Designing a minibinder for a mycobacterial CopY family transcriptional regulator

Target sequence: MTDSLQVRGTDLRYLITAYLFDHGPATVNDLVDALAYHGFRTTGRASKAVSEALRREIAQGRVTRLKRGRYLPGCMPRSTEERMYKRVQELHAKVAEMTLPARPPRSA

Starting binder sequence: MLEELEEKEFVYEIFSDDEIEEKAKEAAREFLRENGLDPSKFSFEDGMRASFSNSGYYFFESPEYKIVVWYKIKDGKAFIKALEKE

Here is the predicted structure of the unmutated complex.
């Protein structure tokens, strides 16, 4: 889709993990909605892709399960956190490039 | 009682990052009182801090309940969310 950037693997994992660090506790649906709001899409069904990414981030300790269907940020070294946010910023910039030439991006 | 409880949000002015622990305790106690629970029966426990994003969380626990207090410090404010943990 020309209006969204497909993300998978490490990029998807970073986007959802960064969201948790920035916004706190969240559900799978919160994460799916946030991805769509920011112009991203997954391969296949979004809820499944996000759930799988969360499972991998939990295995790495970067996400913690709070309870069924709700997640918290976990732990990571500062250098890992910086690398994650740098990549996340690059992904957002890539989405912004996709929407600029034809019409102004939505403000706010 | 707690079945319908959604997370509760608090916003405090903060002048030093060192104040976050006290603000989290304040928020946790208010959350507990609003739910009819006695804050004096809960023990405070350190959780996690993410220094790059300036966020983290603490735990407040009793034999019956575990409460998570997540925080983010931004622009001179502490944004806090309190909720029950499974």
């Amino acid at each position: 889709m020309t209006d969204s950037l497909q993300v998978r693997g490490t990029d998807l994992r970073y986007l959802i993990t960064a969201y948790l660090f920035d916004h706190g506790p969240a559900t799978v649906n919160d994460l799916v909605d946030a991805l769509a709001y920011h112009g991203f899409r997954t391969t296949g069904r979004a809820s499944k892709a996000v759930s799988e990414a969360l499972r991998r981030e939990i295995a790495q300790g970067r996400v913690t399960r709070l309870k069924r269907g709700r997640y918290l940020p976990g732990c990571m070294p500062r250098s890992t956190e910086e690398r994650m946010y740098k990549r996340v910023q690059e992904l957002h910039a890539k989405v912004a490039e996709m929407t600029l030439p034809a019409r102004p991006p939505r403000s706010a | 009682m707690l079945e319908e409880l959604e997370e509760k949000e608090f916003v405090y002015e903060i002048f030093s990052d060192d104040e976050i622990e006290e603000k989290a305790k304040e928020a946790a106690r208010e959350f507990l009182r609003e739910n009819g629970l006695d804050p004096s029966k809960f023990s405070f426990e350190d959780g996690m801090r993410a220094s790059f994003s300036n966020s983290g969380y603490y735990f407040f626990e009793s034999p019956e309940y575990k409460i998570v207090v997540w925080y983010k410090i931004k622009d001179g404010k502490a944004f806090i969310k309190a909720l029950e943990k499974e």

None of these binders has been made or tested; all structures and binding effects are predictions.

1. Would swapping the starting sequence for the M48->G, K81->A variant improve predicted binding? Result: No, it is a setback, and the start remains the parent sequence. Binder M48 rests against target P73, G74 and C75, whereas glycine has no side chain to put there. Binder A81 touches target P25 but cannot replace the lysine's hydrogen bond to the backbone of target H23. Binder Y57 also lets go of target P73. Either mutation could be responsible.

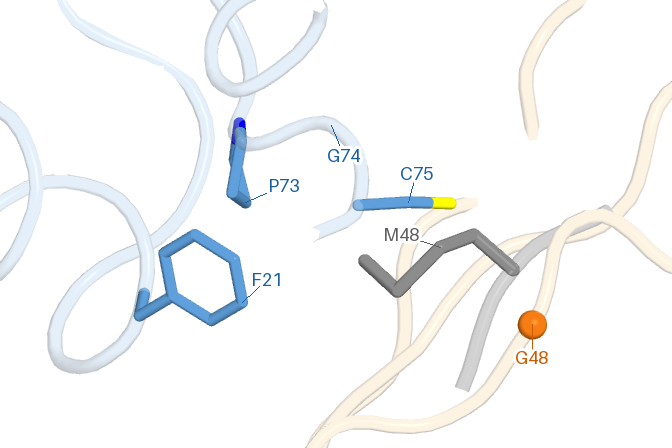
M48->G beside target F21, P73, G74 and C75, with the old side chain gray, the new one orange and target residues blue. In every panel, a dashed line is a polar contact in that particular model; only those that persist from model to model count as bonds in the text.

2. With A50->F and K81->Y, is the binder expected to hold the target any differently? Result: Yes, it loses hold. The larger binder F50 keeps target F21 and reaches target E81, but the binder shifts, and its M48 and Y57 leave target P73. Binder Y81 drops the hydrogen bond to target H23 and finds no lasting partner. The added bulk may disturb more than it contributes.

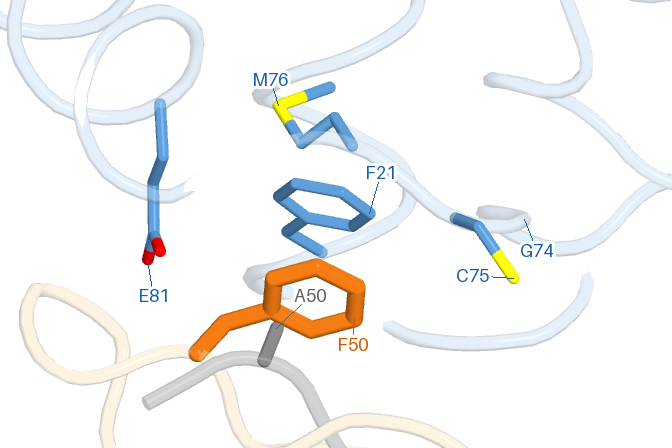
A50->F beside target F21, M76 and E81.

3. After K85->F and E86->N, how well is this binder predicted to bind? Result: Probably better than before, and the variant becomes the parent sequence. In the binder's terminal loop, K85 touches only target L66, while F85 also covers target T64. A ring plausibly suits these partly nonpolar neighbours better than a flexible, charged lysine. Binder N86 stays against target K67 but gives up the glutamate's hydrogen bond to the backbone of target R68. Neither mutation is tested alone.

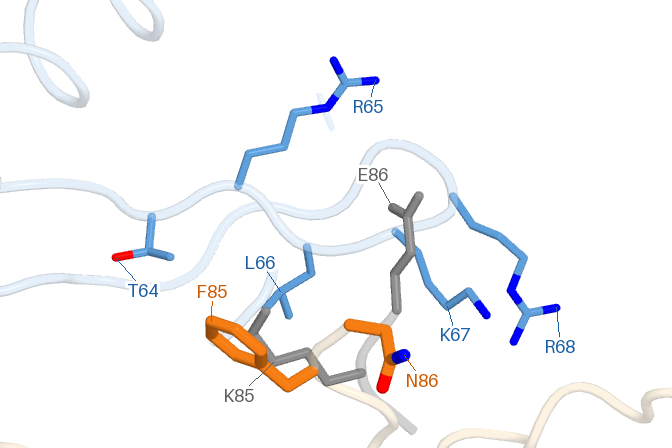
K85->F and E86->N beside target T64, L66, K67 and R68.

4. Is predicted binding impaired, preserved or enhanced by W70->V and F85->L? Result: Severely impaired. In the parent sequence, binder W70 lies across the target stretch from D22 to P25, and binder F85 covers target T64 and L66. The variant cannot be placed reliably on the target, so its contacts are unknown. The smaller aliphatic side chains may supply too little surface.

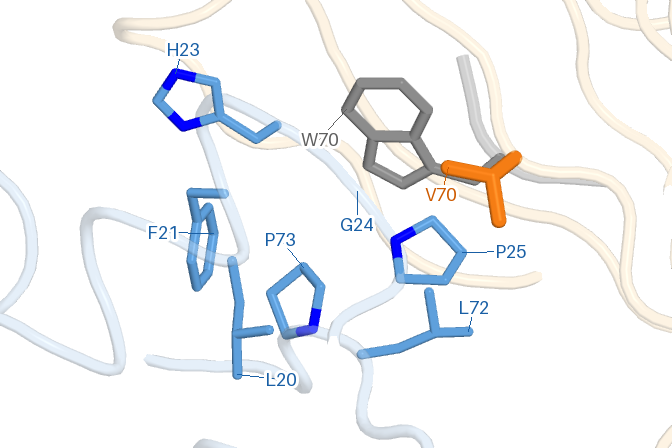
W70->V beside target H23, G24 and P25.

5. What verdict do the predictions give L83->F and F85->A? Result: Unfavourable; computed binding goes down. Binder F83 extends the leucine's contact with target P25 to target L66 and R70. However, binder A85 loses target T64 and only grazes L66 and K67, and binder E84 loses its salt bridge to target K67. A ring at binder position 83 apparently cannot stand in for one at 85.

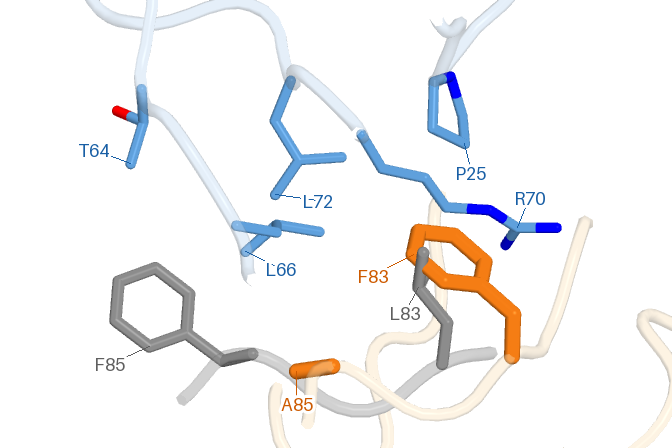
L83->F and F85->A beside target P25, T64, L66 and R70.

6. Is modelled binding increased, decreased or unchanged by L83->I and F85->I? Result: Decreased. Binder I83 meets target P25 as leucine does, while binder I85 keeps target L66 but misses T64. Binder F52 also loses its backbone hydrogen bond to target E81, and binder E84 its salt bridge to target K67. Hydrophobicity alone seems insufficient at binder position 85; reach and shape may matter too.

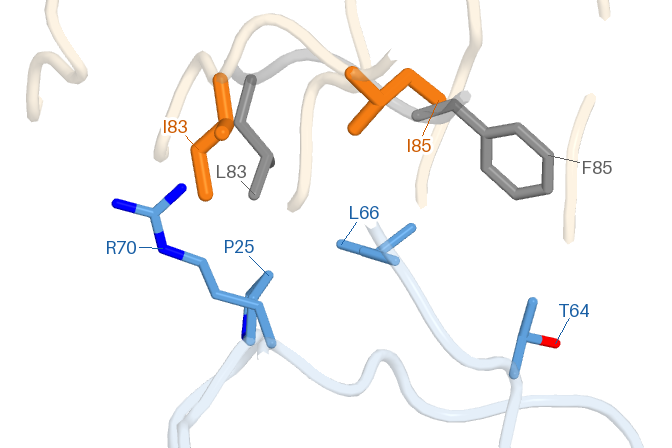
L83->I and F85->I beside target P25, T64, L66 and R70.

7. Would replacing the parent sequence with the W70->Y, K72->Y variant improve predicted binding? Result: No, it is a large setback. The mutations remove the binder tryptophan that covers target D22 through P25 and the lysine that pairs with target D22. No dependable bound arrangement emerges. Tyrosine is smaller than tryptophan and lacks lysine's charge, so either difference could matter.

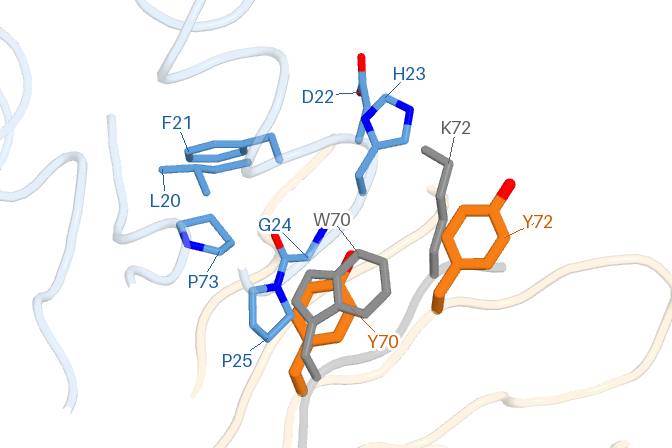
W70->Y and K72->Y beside target D22, H23, G24 and P25.

8. If we bring in F52->V and F85->Y, does the modelled hold on the target change? Result: Yes, the binder holds on better, and both mutations enter the parent sequence. Binder V52 retains target E81 and Y85, though it loses the phenylalanine's contact with target E82. The binder's own Y85 keeps target T64 and L66 and gains a hydrogen bond to target K67. That bond joins backbone to backbone, so it may reflect a better seated loop; the new hydroxyl takes no part in it. The credit cannot be divided between the mutations.

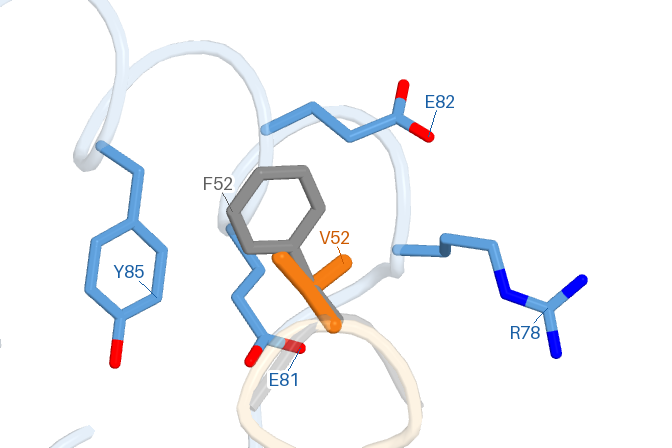
F52->V beside target R78, E81, E82 and Y85.

9. After Y85->L and N86->E, how well is the binder expected to bind? Result: Probably much less well. Binder L85 still touches target L66 but loses target T64 and the backbone hydrogen bond with target K67. Binder residue 86 only brushes target K67 in either form, which makes the missing ring the likelier cause.

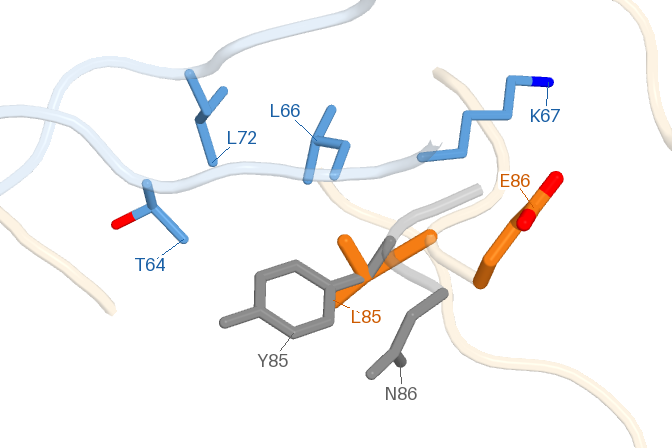
Y85->L and N86->E beside target T64, L66, K67 and L72.

10. Do L83->F and Y85->V impair, preserve or enhance computed binding? Result: They impair it greatly. Binder F83 keeps target P25 and L66 but loses R70, which leucine reaches in the current parent sequence. Binder V85 retains only target L66, without T64 or the backbone bond to K67. Again, an aliphatic residue seems a poor substitute for the ring.

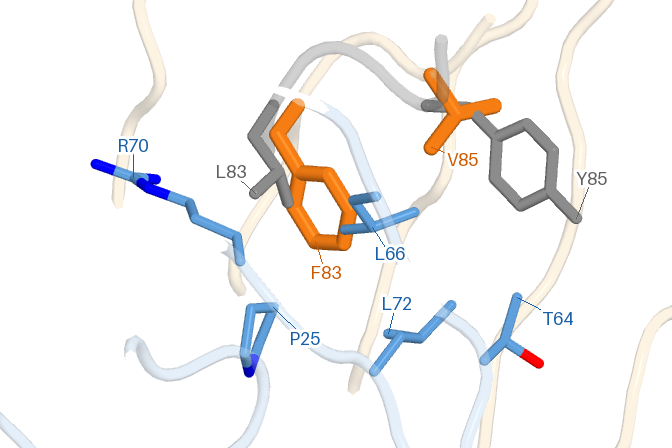
L83->F and Y85->V beside target P25, T64, L66 and R70.

11. What is the verdict on W70->N and K81->S? Result: Strongly unfavourable; predicted binding falls sharply. Binder W70 and K81 both engage the region around target H23, by packing and by a hydrogen bond respectively. Short polar replacements probably lack the necessary surface and reach, although the variant's placement is too uncertain to show this.

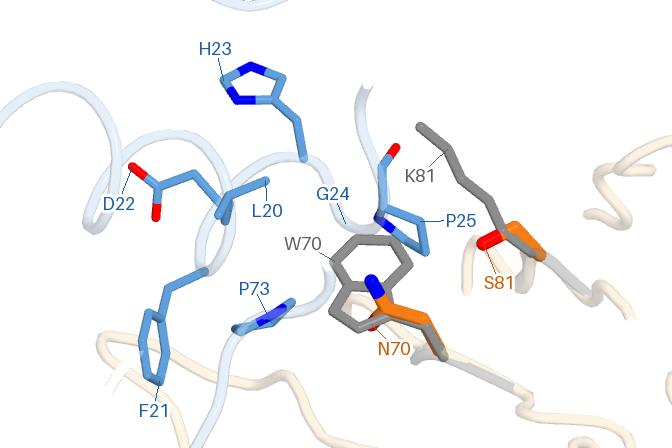
W70->N and K81->S, overlaid on the parent sequence's pose, beside target D22, H23, G24 and P25.

12. Do S53->F and V68->W leave predicted binding increased, decreased or unchanged? Result: Greatly increased, and this variant becomes the parent sequence. Binder S53 touches target F21 and Y85 and hydrogen-bonds to target E81. Binder F53 gives up that bonding but nestles among target A18, F21, D22, M76, E81, M84 and Y85, apparently filling a largely hydrophobic pocket between helices. On the binder's fourth strand, W68 broadens the valine's contact with target L72 to include P25 and P73. The backbone of binder S51 also gains a hydrogen bond to target E81. Both rings plausibly help by burying nonpolar surface, but their shares are unknown.

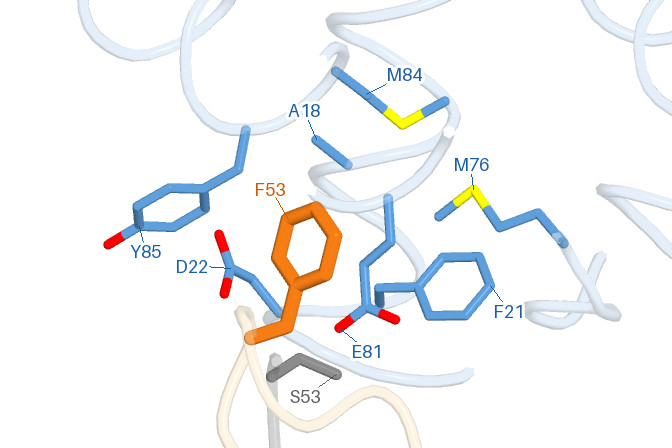
S53->F beside target A18, F21, M76, E81, M84 and Y85.

13. Would adopting K72->R and N86->E improve modelled binding? Result: No, it is a setback. Binder R72 remains positive but trades the lysine's salt bridge with target D22 for packing and a hydrogen bond to that residue's backbone. Binder E86 makes a backbone hydrogen bond to target K67 in place of the asparagine's packing. Conserving a charge evidently need not conserve its pairing, though either mutation may cause the decline.

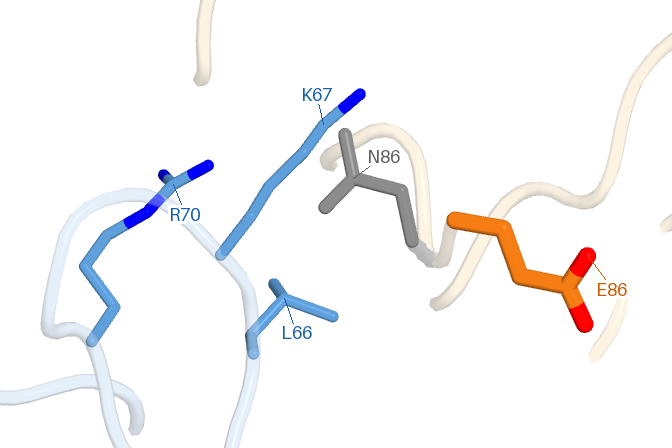
N86->E beside target L66, K67 and R70.

14. With E4->D and M48->A, is the binder predicted to hold on any differently? Result: Not really; it is about the same, and the parent sequence stays. Binder D4 preserves the salt bridge to target R68. Binder A48 merely skims target G74 and C75, whereas methionine lies against target F21 and C75, and binder S51 loses its hydrogen bond to target R78. The methionine's contacts therefore appear to add little here.

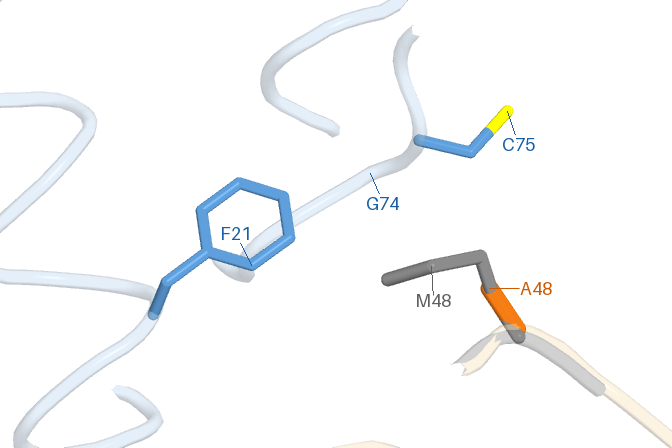
M48->A beside target F21, G74 and C75.

15. After E7->W and F53->N, how strong is the expected binding? Result: Probably far weaker than before. Binder E7 has only marginal contact with target P25 and R70, while binder F53 occupies the pocket between the target's helices. Losing that ring is the more obvious explanation, but with no trustworthy model of the complex, harm from the tryptophan cannot be excluded.

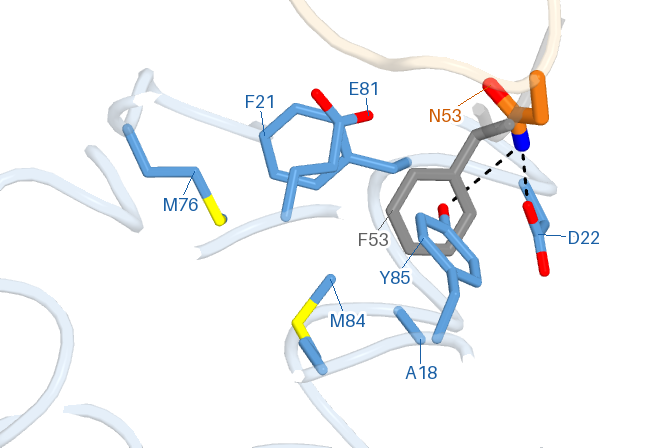
F53->N beside target A18, F21, M76, M84 and Y85.

16. Is modelled binding impaired, preserved or enhanced by K72->L and L83->P? Result: Heavily impaired. Binder L72 cannot form the salt bridge to target D22, and binder P83 loses the leucine's contact with target P25. Proline also lacks a backbone NH and may distort the binder's fifth strand. Consistent with this, binder W68 and W70 change partners, and binder Y85 leaves target T64.

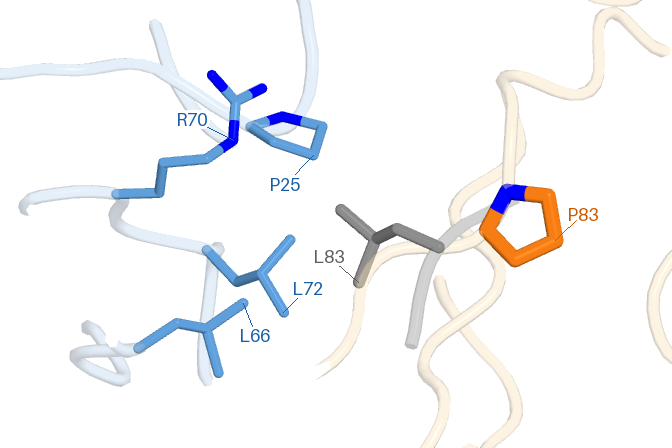
L83->P beside target P25, L66, R70 and L72.

17. What verdict would you give A50->L and F53->N? Result: Very unfavourable; predicted binding drops steeply. Binder L50 touches target F21 just as alanine does. Binder N53 hydrogen-bonds to target D22 but loses all the phenylalanine's packing, and neighbouring binder S51 and V52 lose target R78 and E82 respectively. A polar bond seems poor compensation for vacating the pocket.

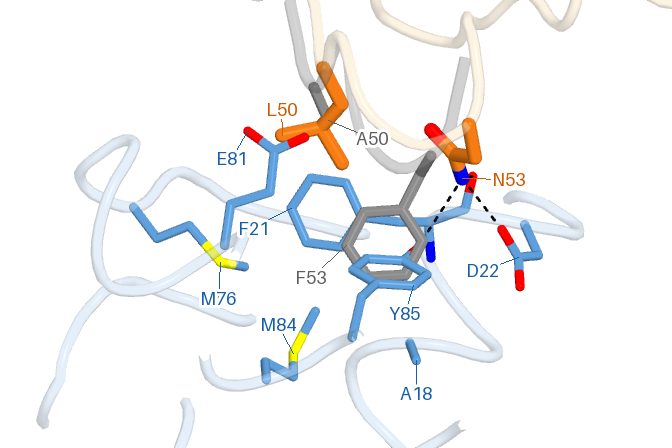
A50->L and F53->N beside target F21, D22, M76, M84 and Y85.

18. Would you classify computed binding after K72->N and E84->W as increased, decreased or unchanged? Result: Decreased. Short, neutral binder N72 scarcely reaches target D22, so the salt bridge disappears. Binder W84 makes only glancing contact with target L66, much like the glutamate, and binder N86 leaves target K67. The extra bulk apparently offers little to offset the lost charge pair.

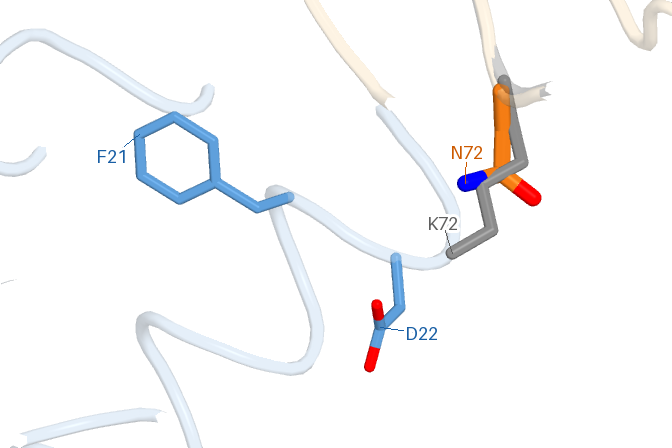
K72->N beside target F21 and D22.

19. Would swapping the parent sequence for the V52->N, F53->M variant improve predicted binding? Result: No, it is a major setback. Binder V52 lies along target R78, E81, E82 and Y85, of which asparagine keeps only E81. Binder M53 makes a backbone hydrogen bond to target E81 but packs against target Y85 alone. Binder K72 also loses its salt bridge to target D22. Flexible methionine may fill the pocket less well than a rigid ring, though both mutations could contribute.

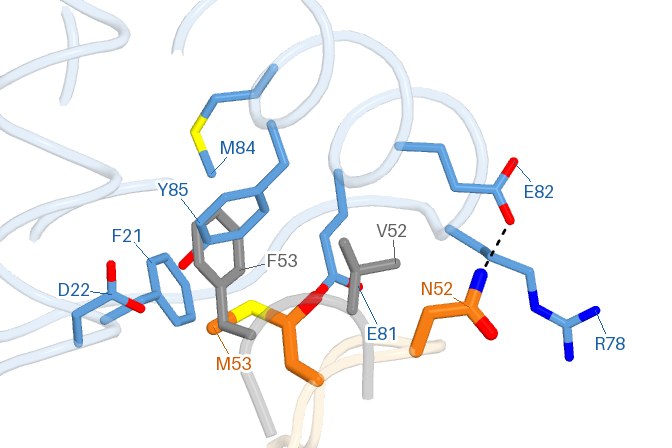
V52->N and F53->M beside target F21, R78, E81, E82 and Y85.

The best design overall is variant 12, which is predicted to bind far better than the start. It carries F52->V, S53->F, V68->W, K85->Y and E86->N.

Final sequence: MLEELEEKEFVYEIFSDDEIEEKAKEAAREFLRENGLDPSKFSFEDGMRASVFNSGYYFFESPEYKIWVWYKIKDGKAFIKALEYN

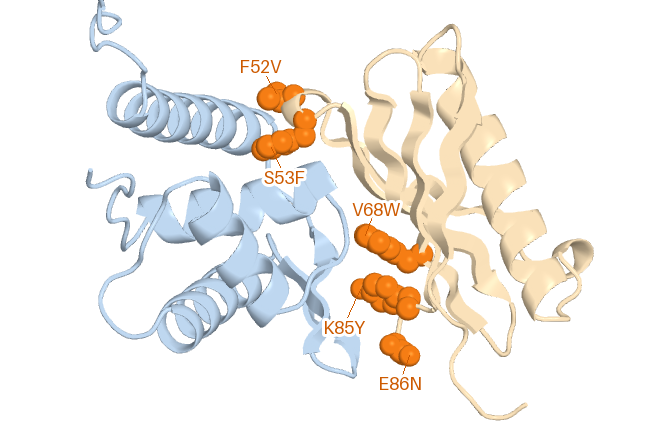
The final complex, with the target pale blue, the binder pale orange and side chains that differ from the start shown as orange spheres.

What does this target want from a binder? Since the mutations come in pairs, preferences at single positions are inferences. The predictions favour aromatic side chains spread across the interface: phenylalanine at binder position 53 for the pocket lined by target A18, F21, M76, M84 and Y85; tryptophan at binder 68 against target P25, L72 and P73; tryptophan at binder 70 over target D22 to G24; and tyrosine or phenylalanine at binder 85 across target T64 and L66.

Around these rings, they favour binder K72 paired with target D22, binder K81 bonded to the backbone of target H23, and binder L83 against target P25. Valine at binder 52 and asparagine at 86 fit this arrangement, and aspartate at 4 with alanine at 48 is tolerated. Within the binder, the predictions argue against polar or flexible residues at 53, smaller residues at 70, aliphatic residues at 85, replacing K72 or K81, added bulk at 50, and proline at 83.